Scientist: The target is a VOC domain-containing protein.

Target sequence: MVTNVNHLHIKTADPGKTAQWFVKNLGAKIAAENRSGERVSFRLDLHGLALNVTDFIEGQKLGQHYGMEHLALDTDDIAGEVKRLKAAGARILEERQLPDGRHVCFFEGPEGVRLEVMEVLK

Starting minibinder: GMRRIAARLRAFSQTMLRVIDDKRLRRDIRDALREVRRYARRGDRREAREAAENALGVFWYAMPDLDPRYLRRLIQ

In silico complex, binder last:
């Protein structure tokens, strides 16, 4: 079953500017800032909601888009969750295993909302 | 010690490199690991620790879905 909200992913051409906007205008706090050379990404805490704010998503074969890229949820039974979603007629977009060993599944909800279920880390 | 941490980071980086295609990102990952191993071999503990922290940042930048707790455990 789904057990928690993992994060909301925001893709942007300028993570620094976007993160600063959320901090300044909506009271977000920076939980992590990560760098690869001049490129940067952030995890924000927006009143308990984790926001990933990035300019790039590697390892995702599915096409990416700016803005609200996807909402990610934790599950304690990824195989059962994926089976149930397929039976409910949800369009499965991508299934993969992360380098930390967890499986994830991207799927489409109503209105084309992109969703991800993520295996909880054991 | 720092040599054990460097080995864990190297093993994890190889798992990441199996799924990363972006040439710039692959280079950044390899460079970060080279710095960790360089300082660890020299016995420069403070610098090796800082390089390890930087490597975690590079990993997480590359794949934001990675669990921060998992990443922290690599350098404990």
């Amino acid at each position: 079953m789904v057990t928690n909200v993992n994060h909301l992913h925001i893709k942007t051409a300028d993570p620094g500017k976007t993160a600063q906007w959320f901090v300044k205008n909506l009271g977000a706090k920076i939980a992590a800032e990560n760098r690869s050379g001049e490129r940067v990404s952030f995890r924000l805490d927006l009143h308990g909601l984790a926001l990933n704010v990035t300019d790039f998503i590697e390892g995702q074969k599915l096409g990416q888009h700016y803005g609200m890229e996807h909402l990610a949820l934790d599950t304690d039974d990824i195989a059962g969750e994926v089976k149930r979603l397929k039976a409910a007629g949800a369009r499965i977009l991508e299934e993969r295993q992360l380098p930390d060993g967890r499986h994830v599944c991207f799927f489409e909800g109503p209105e084309g909302v992109r969703l991800e279920v993520m295996e909880v880390l054991k | 010690g720092m040599r054990r941490i460097a080995a864990r980071l190297r093993a994890f980086s190889q798992t990441m490199l199996r799924v990363i295609d972006d040439k710039r990102l692959r280079r950044d990952i390899r460079d970060a690991l080279r710095e960790v191993r360089r300082y660890a071999r020299r016995g420069d503990r403070r610098e090796a620790r800082e390089a390890a922290e930087n490597a975690l940042g590079v990993f997480w930048y590359a794949m934001p879905d990675l669990d921060p707790r998992y990443l922290r455990r690599l350098i404990q």

All structures and binding effects discussed here are computed predictions, not measurements.

What do the binder edits p.Val19Ser and p.Pro64Gln do?

Colleague: Predicted binding is greatly reduced. In the template, our running best design, loop residue Pro64 rests against target His9 and Thr54, while Val19 in helix 1 only grazes the target. The variant has no reliable pose, but losing proline's rigidity may matter.

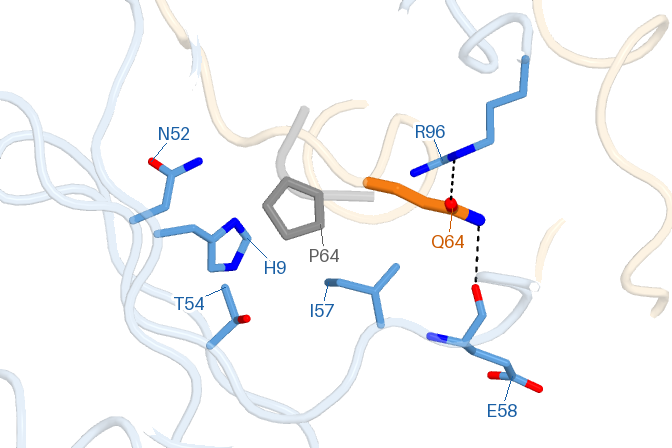
Binder edit p.Pro64Gln, old side chain gray and new orange, with target His9, Thr54 and Ile57 in blue. These views use one predicted model apiece and draw its polar contacts as dashes; some don't hold up in repeat predictions, and the text doesn't count them.

Scientist: What about p.Asp65Lys, p.Leu66Arg and p.Tyr70Asn?

Colleague: This variant ranks far worse and cannot be placed confidently. The template's loop residue Asp65 forms a salt bridge with target Arg96, Leu66 meets target Pro99 and Asp100, and Tyr70 in helix 4 meets target Asp100 and Leu121. Positive charge near Arg96 could be repelled, though no edit is isolated.

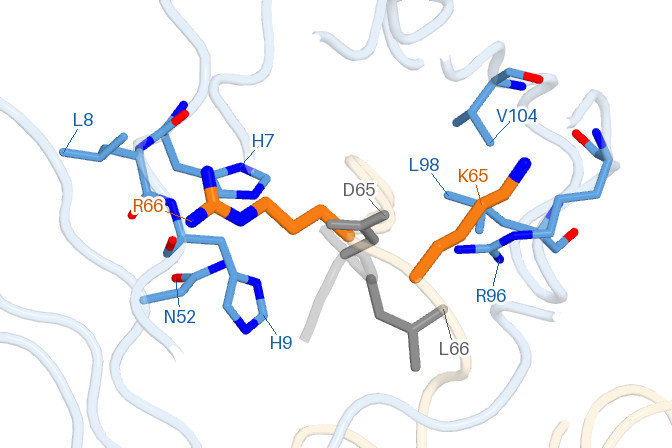
Edits p.Asp65Lys and p.Leu66Arg, overlaid on the template's pose, with target His9, Arg96 and Leu98.

Scientist: And p.Gly57Asn, p.Tyr61Phe and p.Asp65Gln?

Colleague: The predicted effect is negative, with an uncertain pose. In binder helix 3, Gly57 hardly reaches the target, but Tyr61 hydrogen-bonds to target Arg39 and Asp55. Phenylalanine lacks tyrosine's hydroxyl, and glutamine cannot keep Asp65's salt bridge, so either loss could contribute.

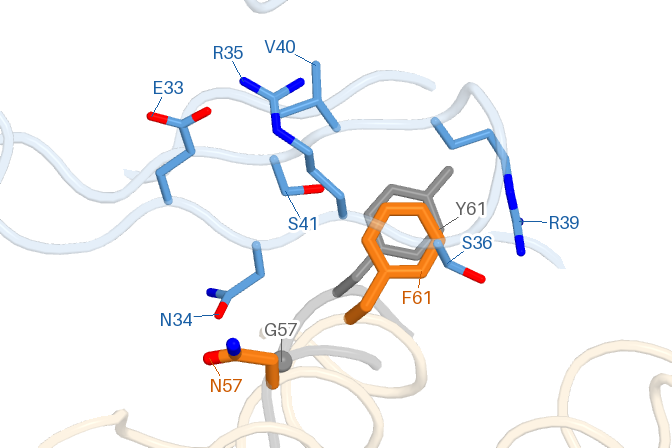
Edits p.Tyr61Phe and p.Gly57Asn with target Asn34, Ser36 and Arg39.

Scientist: How do p.Ile20Phe, p.Gly57Ala and p.Asp65Glu fare?

Colleague: The variant is expected to be a weaker binder. Its loop gains a bulky ring where Ile20 meets target Glu58, and the other edits also enlarge side chains. Without a dependable pose, the cause stays open.

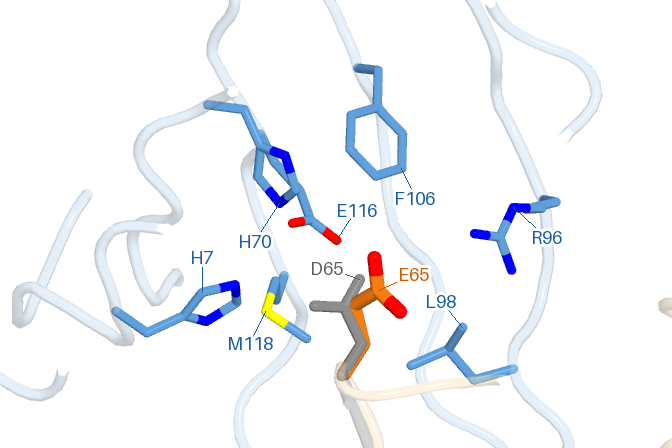
Edit p.Asp65Glu with target His7, His70 and Arg96.

Scientist: What happens with p.Asp22Pro and p.Asp67Asn?

Colleague: Predicted affinity is much lower. In the template's loops, Asp22 touches target Phe56, while Asp67 has a backbone hydrogen bond with target Asp100 and touches target Leu121. The new contacts are uncertain, though proline might distort its loop.

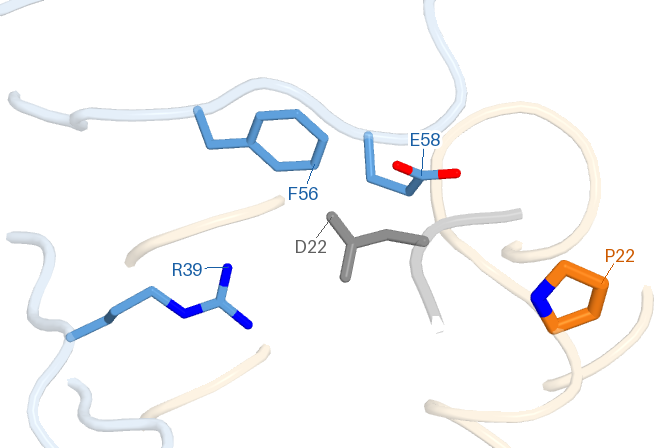
Edit p.Asp22Pro, overlaid on the template's pose, with target Arg39, Phe56 and Glu58.

Scientist: And p.Phe12Thr with p.Leu66Ile?

Colleague: That ranks worse, without a trustworthy pose. Binder Phe12, in helix 1, and Leu66 both lie against target Pro99. A smaller or differently branched side chain may cover that nonpolar ring less well.

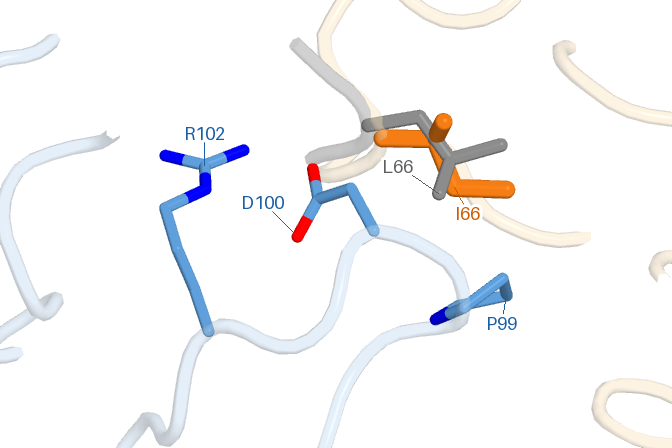
Edit p.Leu66Ile with target Pro99, Asp100 and Arg102.

Scientist: What about p.Gly57Asn, p.Trp60Gln and p.Tyr70Phe?

Colleague: Predicted binding is greatly improved, and this becomes the template. Binder Asn57 sits against target Asn34, which glycine only brushes. Gln60, also in helix 3, keeps tryptophan's contact with target Asn34 but drops the one with target Arg43. Phe70, like tyrosine, meets target Asp100 and Leu121. Elsewhere, binder Pro64 reaches target Ile57, and target Glu58 exchanges its contacts with binder Ile20 and Asp21 for packing against Asp22.

Amides may suit the polar surface around Asn34, but no edit earns sole credit, and p.Gly57Asn also appears in an earlier variant that ranks worse.

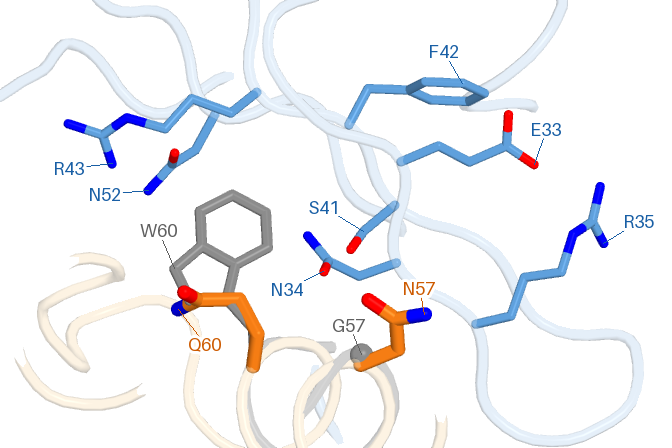
Edits p.Trp60Gln and p.Gly57Asn with target Asn34, Arg35 and Arg43.

Scientist: How about p.Phe12Ile, p.Asp28Asn and p.Asp67Phe?

Colleague: The predicted effect is strongly negative, and the pose is unresolved. Binder Asp28, in helix 2, hydrogen-bonds to target Ser36 and pairs with the positive charge of target Arg39. Neutralizing it may be costly, as may disturbing the contacts with target Pro99 and Asp100.

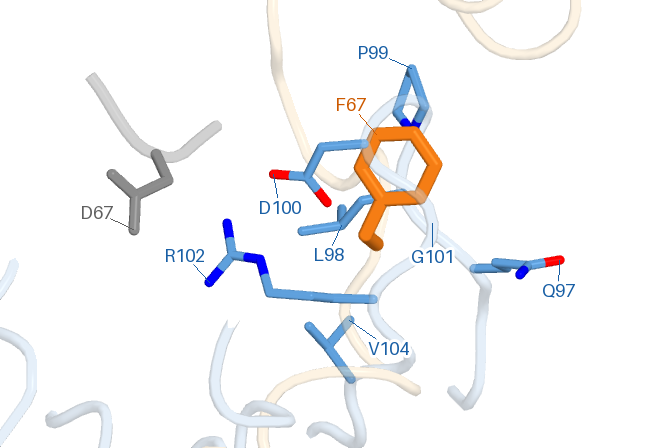
Edit p.Asp67Phe, overlaid on the template's pose, with target Pro99, Asp100 and Arg102.

Scientist: What do p.Met63Glu and p.Asp65Glu do?

Colleague: Predicted affinity is higher, so both loop edits join the template. Binder Glu63 trades methionine's contact with target Pro99 for a salt bridge with target Arg96, which Asp65 no longer pairs with in the preceding template. Binder Glu65 keeps aspartate's packing against target Leu98 and backbone hydrogen bond with target Arg102. It touches target Phe106 instead of Met118 and adds hydrogen bonds to target His7 and His70.

The longer reach plausibly helps, despite the like charge of target Glu116 nearby. Context may matter, since p.Asp65Glu ranks worse alongside p.Ile20Phe and p.Gly57Ala.

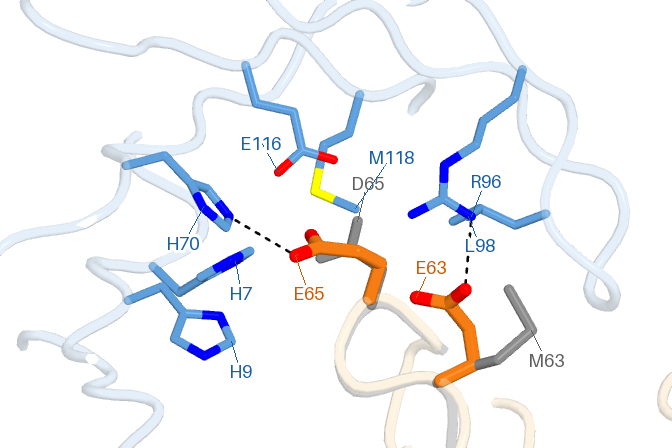
Edits p.Asp65Glu and p.Met63Glu with target His7, His70 and Arg96.

Scientist: And p.Phe12Arg, p.Thr15Met and p.Asp67Trp?

Colleague: A much weaker binder is expected, with no reliable placement. Template residues Phe12 and Thr15 both meet target Pro99 from helix 1, while Asp67 lies beside target Asp100. Added charge or bulk may fit poorly around that target loop.

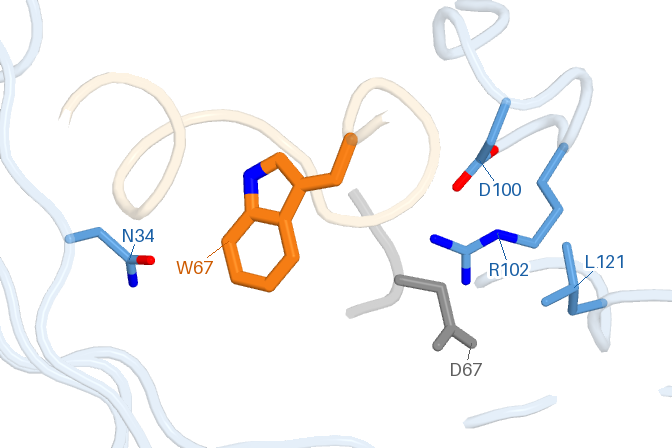
Edit p.Asp67Trp, overlaid on the template's pose, with target Asp100, Arg102 and Leu121.

Scientist: What about p.Ser13Val and p.Arg24Lys?

Colleague: Predicted binding is essentially unchanged, so the template stays. Binder position 13, in helix 1, has no consistent target contact either way. In helix 2, Lys24 lies against target Arg39 as arginine does, keeping like charges together.

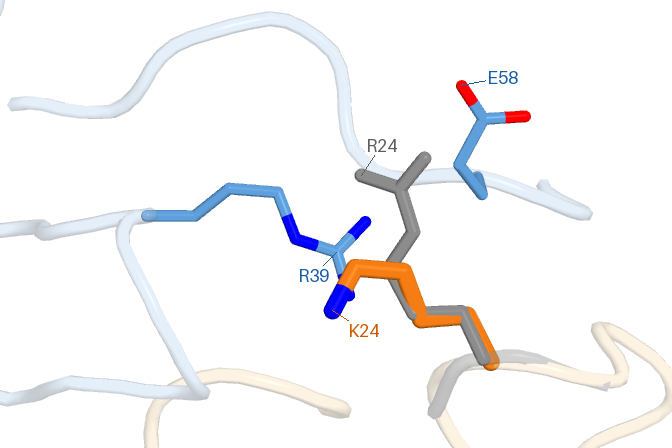
Edit p.Arg24Lys with target Arg39 and Glu58.

Scientist: How do p.Leu25Ile, p.Tyr61Trp and p.Pro68Glu fare?

Colleague: The variant ranks far worse. Ile25 in helix 2 meets target Glu58 more fully than leucine, but Trp61 loses tyrosine's contacts with target Asn34 and Ile57, and Glu68 in helix 4 loses proline's contact with target Arg43. Binder Asp67 also loses its backbone hydrogen bond, suggesting that the disruption spreads beyond the edits.

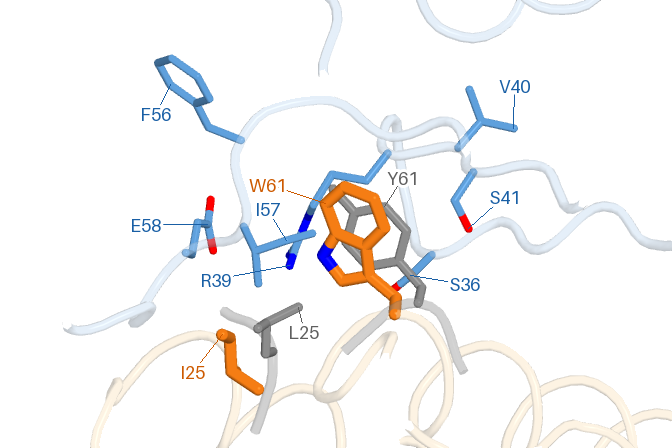
Edits p.Tyr61Trp and p.Leu25Ile with target Ser36, Arg39, Ile57 and Glu58.

Scientist: And p.Asp28Tyr with p.Phe70Ile?

Colleague: Predicted affinity is much lower. Binder Tyr28 still touches target Ser36 but loses the hydrogen bond there and the salt bridge with target Arg39. Ile70 retains phenylalanine's partners, so the missing acid is the likelier cause, although it is not isolated.

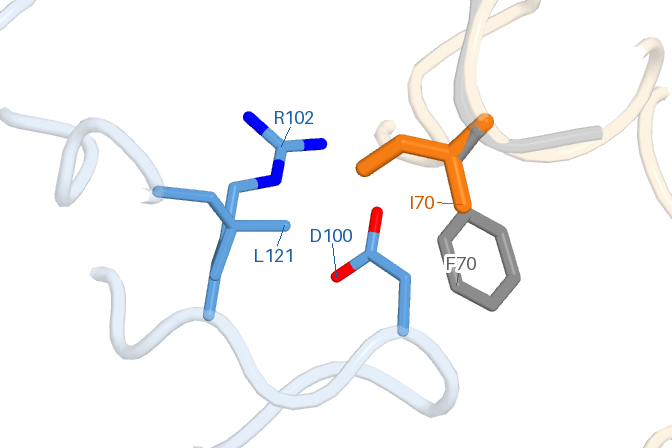
Edit p.Phe70Ile with target Asp100, Arg102 and Leu121.

Scientist: What happens with p.Tyr61Trp and p.Pro64Tyr?

Colleague: Predicted binding is sharply reduced, and no convincing pose emerges. Template Tyr61 fits against target Asn34, Ser36, Arg39, Val40, Ser41 and Ile57, while Pro64 meets target His9 and Ile57. Larger rings may overcrowd these sites.

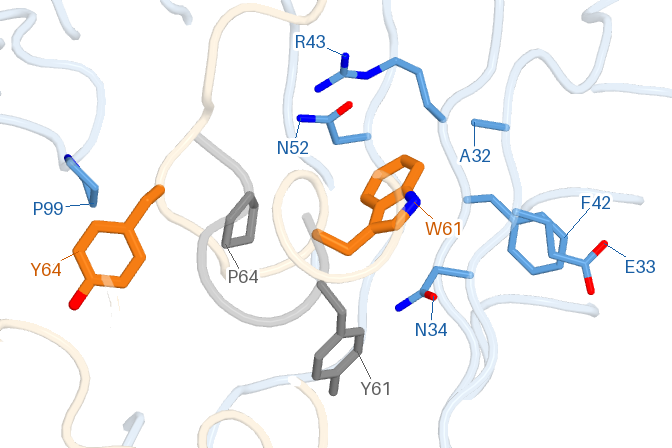
Edits p.Tyr61Trp and p.Pro64Tyr with target Asn34, Arg43 and Asn52.

Scientist: And p.Gln60Asp with p.Tyr61Arg?

Colleague: The predicted effect is strongly negative. Both edits put charges where neutral binder residues meet target Asn34. The pose is uncertain, but Arg61 gives up an aromatic ring and could be repelled by target Arg39.

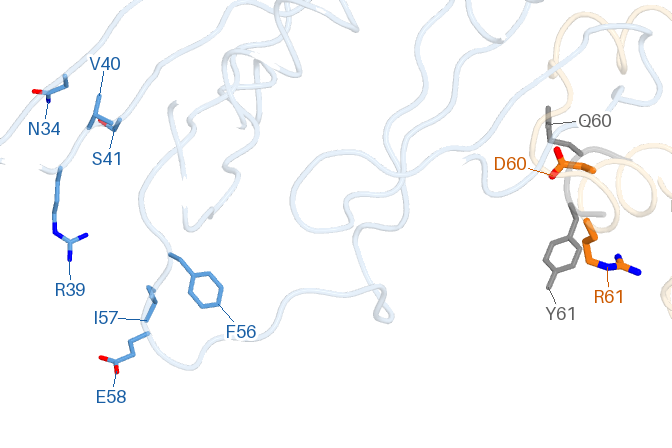
Edits p.Tyr61Arg and p.Gln60Asp with target Asn34, Arg39 and Glu58.

Scientist: What about p.Thr15Ile, p.Tyr61Arg and p.Glu65Asp?

Colleague: This is expected to be a weaker binder. Ile15 keeps threonine's contact with target Pro99. Arg61 gains a hydrogen bond to target Ser36 and a salt bridge with target Glu58, but loses much of tyrosine's packing and sits beside positive target Arg39. The shorter Asp65 loses the hydrogen bonds to target His7 and His70. The losses seem to outweigh the gains.

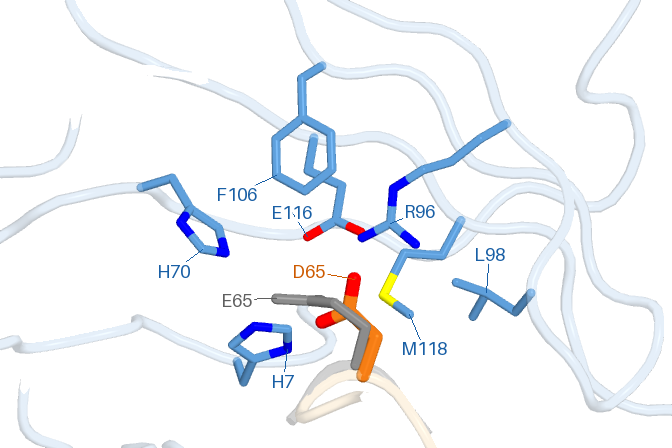
Edit p.Glu65Asp with target His7, His70, Phe106 and Met118.

Scientist: How do p.Asp22Thr and p.Asn57Asp fare?

Colleague: They rank far worse. Binder Thr22 still touches target Glu58, now without a like charge, but Asp57 only skims target Asn34, where asparagine packs. Binder Tyr61 also loses target Asn34 and Ile57, so helix 3 may be less well seated.

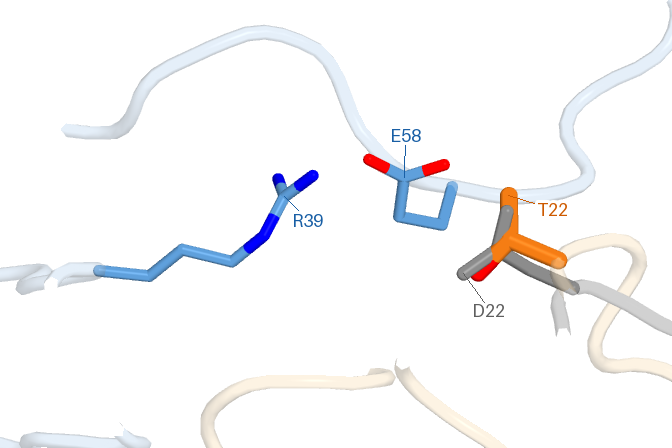
Edit p.Asp22Thr with target Arg39 and Glu58.

Scientist: Which design is best overall?

Colleague: The template carrying p.Gly57Asn, p.Trp60Gln, p.Met63Glu, p.Asp65Glu and p.Tyr70Phe. It ranks far better than the start, and its interface is predicted with confidence.

Final sequence: GMRRIAARLRAFSQTMLRVIDDKRLRRDIRDALREVRRYARRGDRREAREAAENALNVFQYAEPELDPRFLRRLIQ

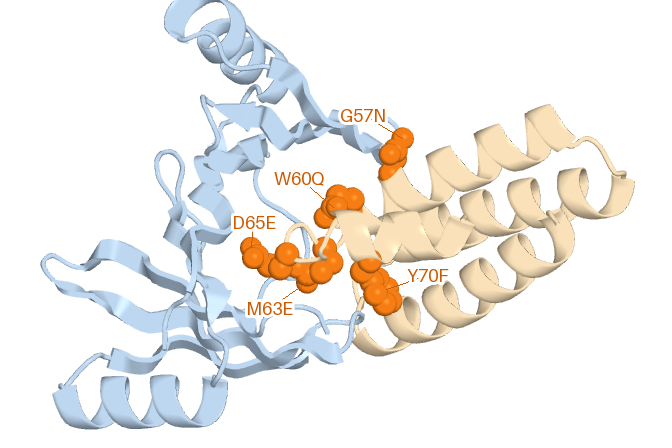
The whole final complex, target pale blue and binder pale orange, with side chains that differ from the start as orange spheres.

Scientist: What does this target want from a binder?

Colleague: The predictions favor well-placed binder acids: Asp28 for target Ser36 and Arg39, Glu63 for target Arg96, and Glu65, long enough to reach target His7 and His70. In helix 3, they favor neutral amides at positions 57 and 60 beside target Asn34, with Tyr61 lying across the target's strands.

They also favor keeping binder Phe12, Thr15, Met16 and Leu66 around target Pro99, Asp67 and Phe70 against target Asp100 and Leu121, and compact prolines at 64 and 68. They argue against removing the acid at 28, putting tryptophan or arginine at 61, adding bulky aromatics at 64 or 67, or placing positive charges at 65 and 66. Because every variant combines edits, each single-position preference remains an inference.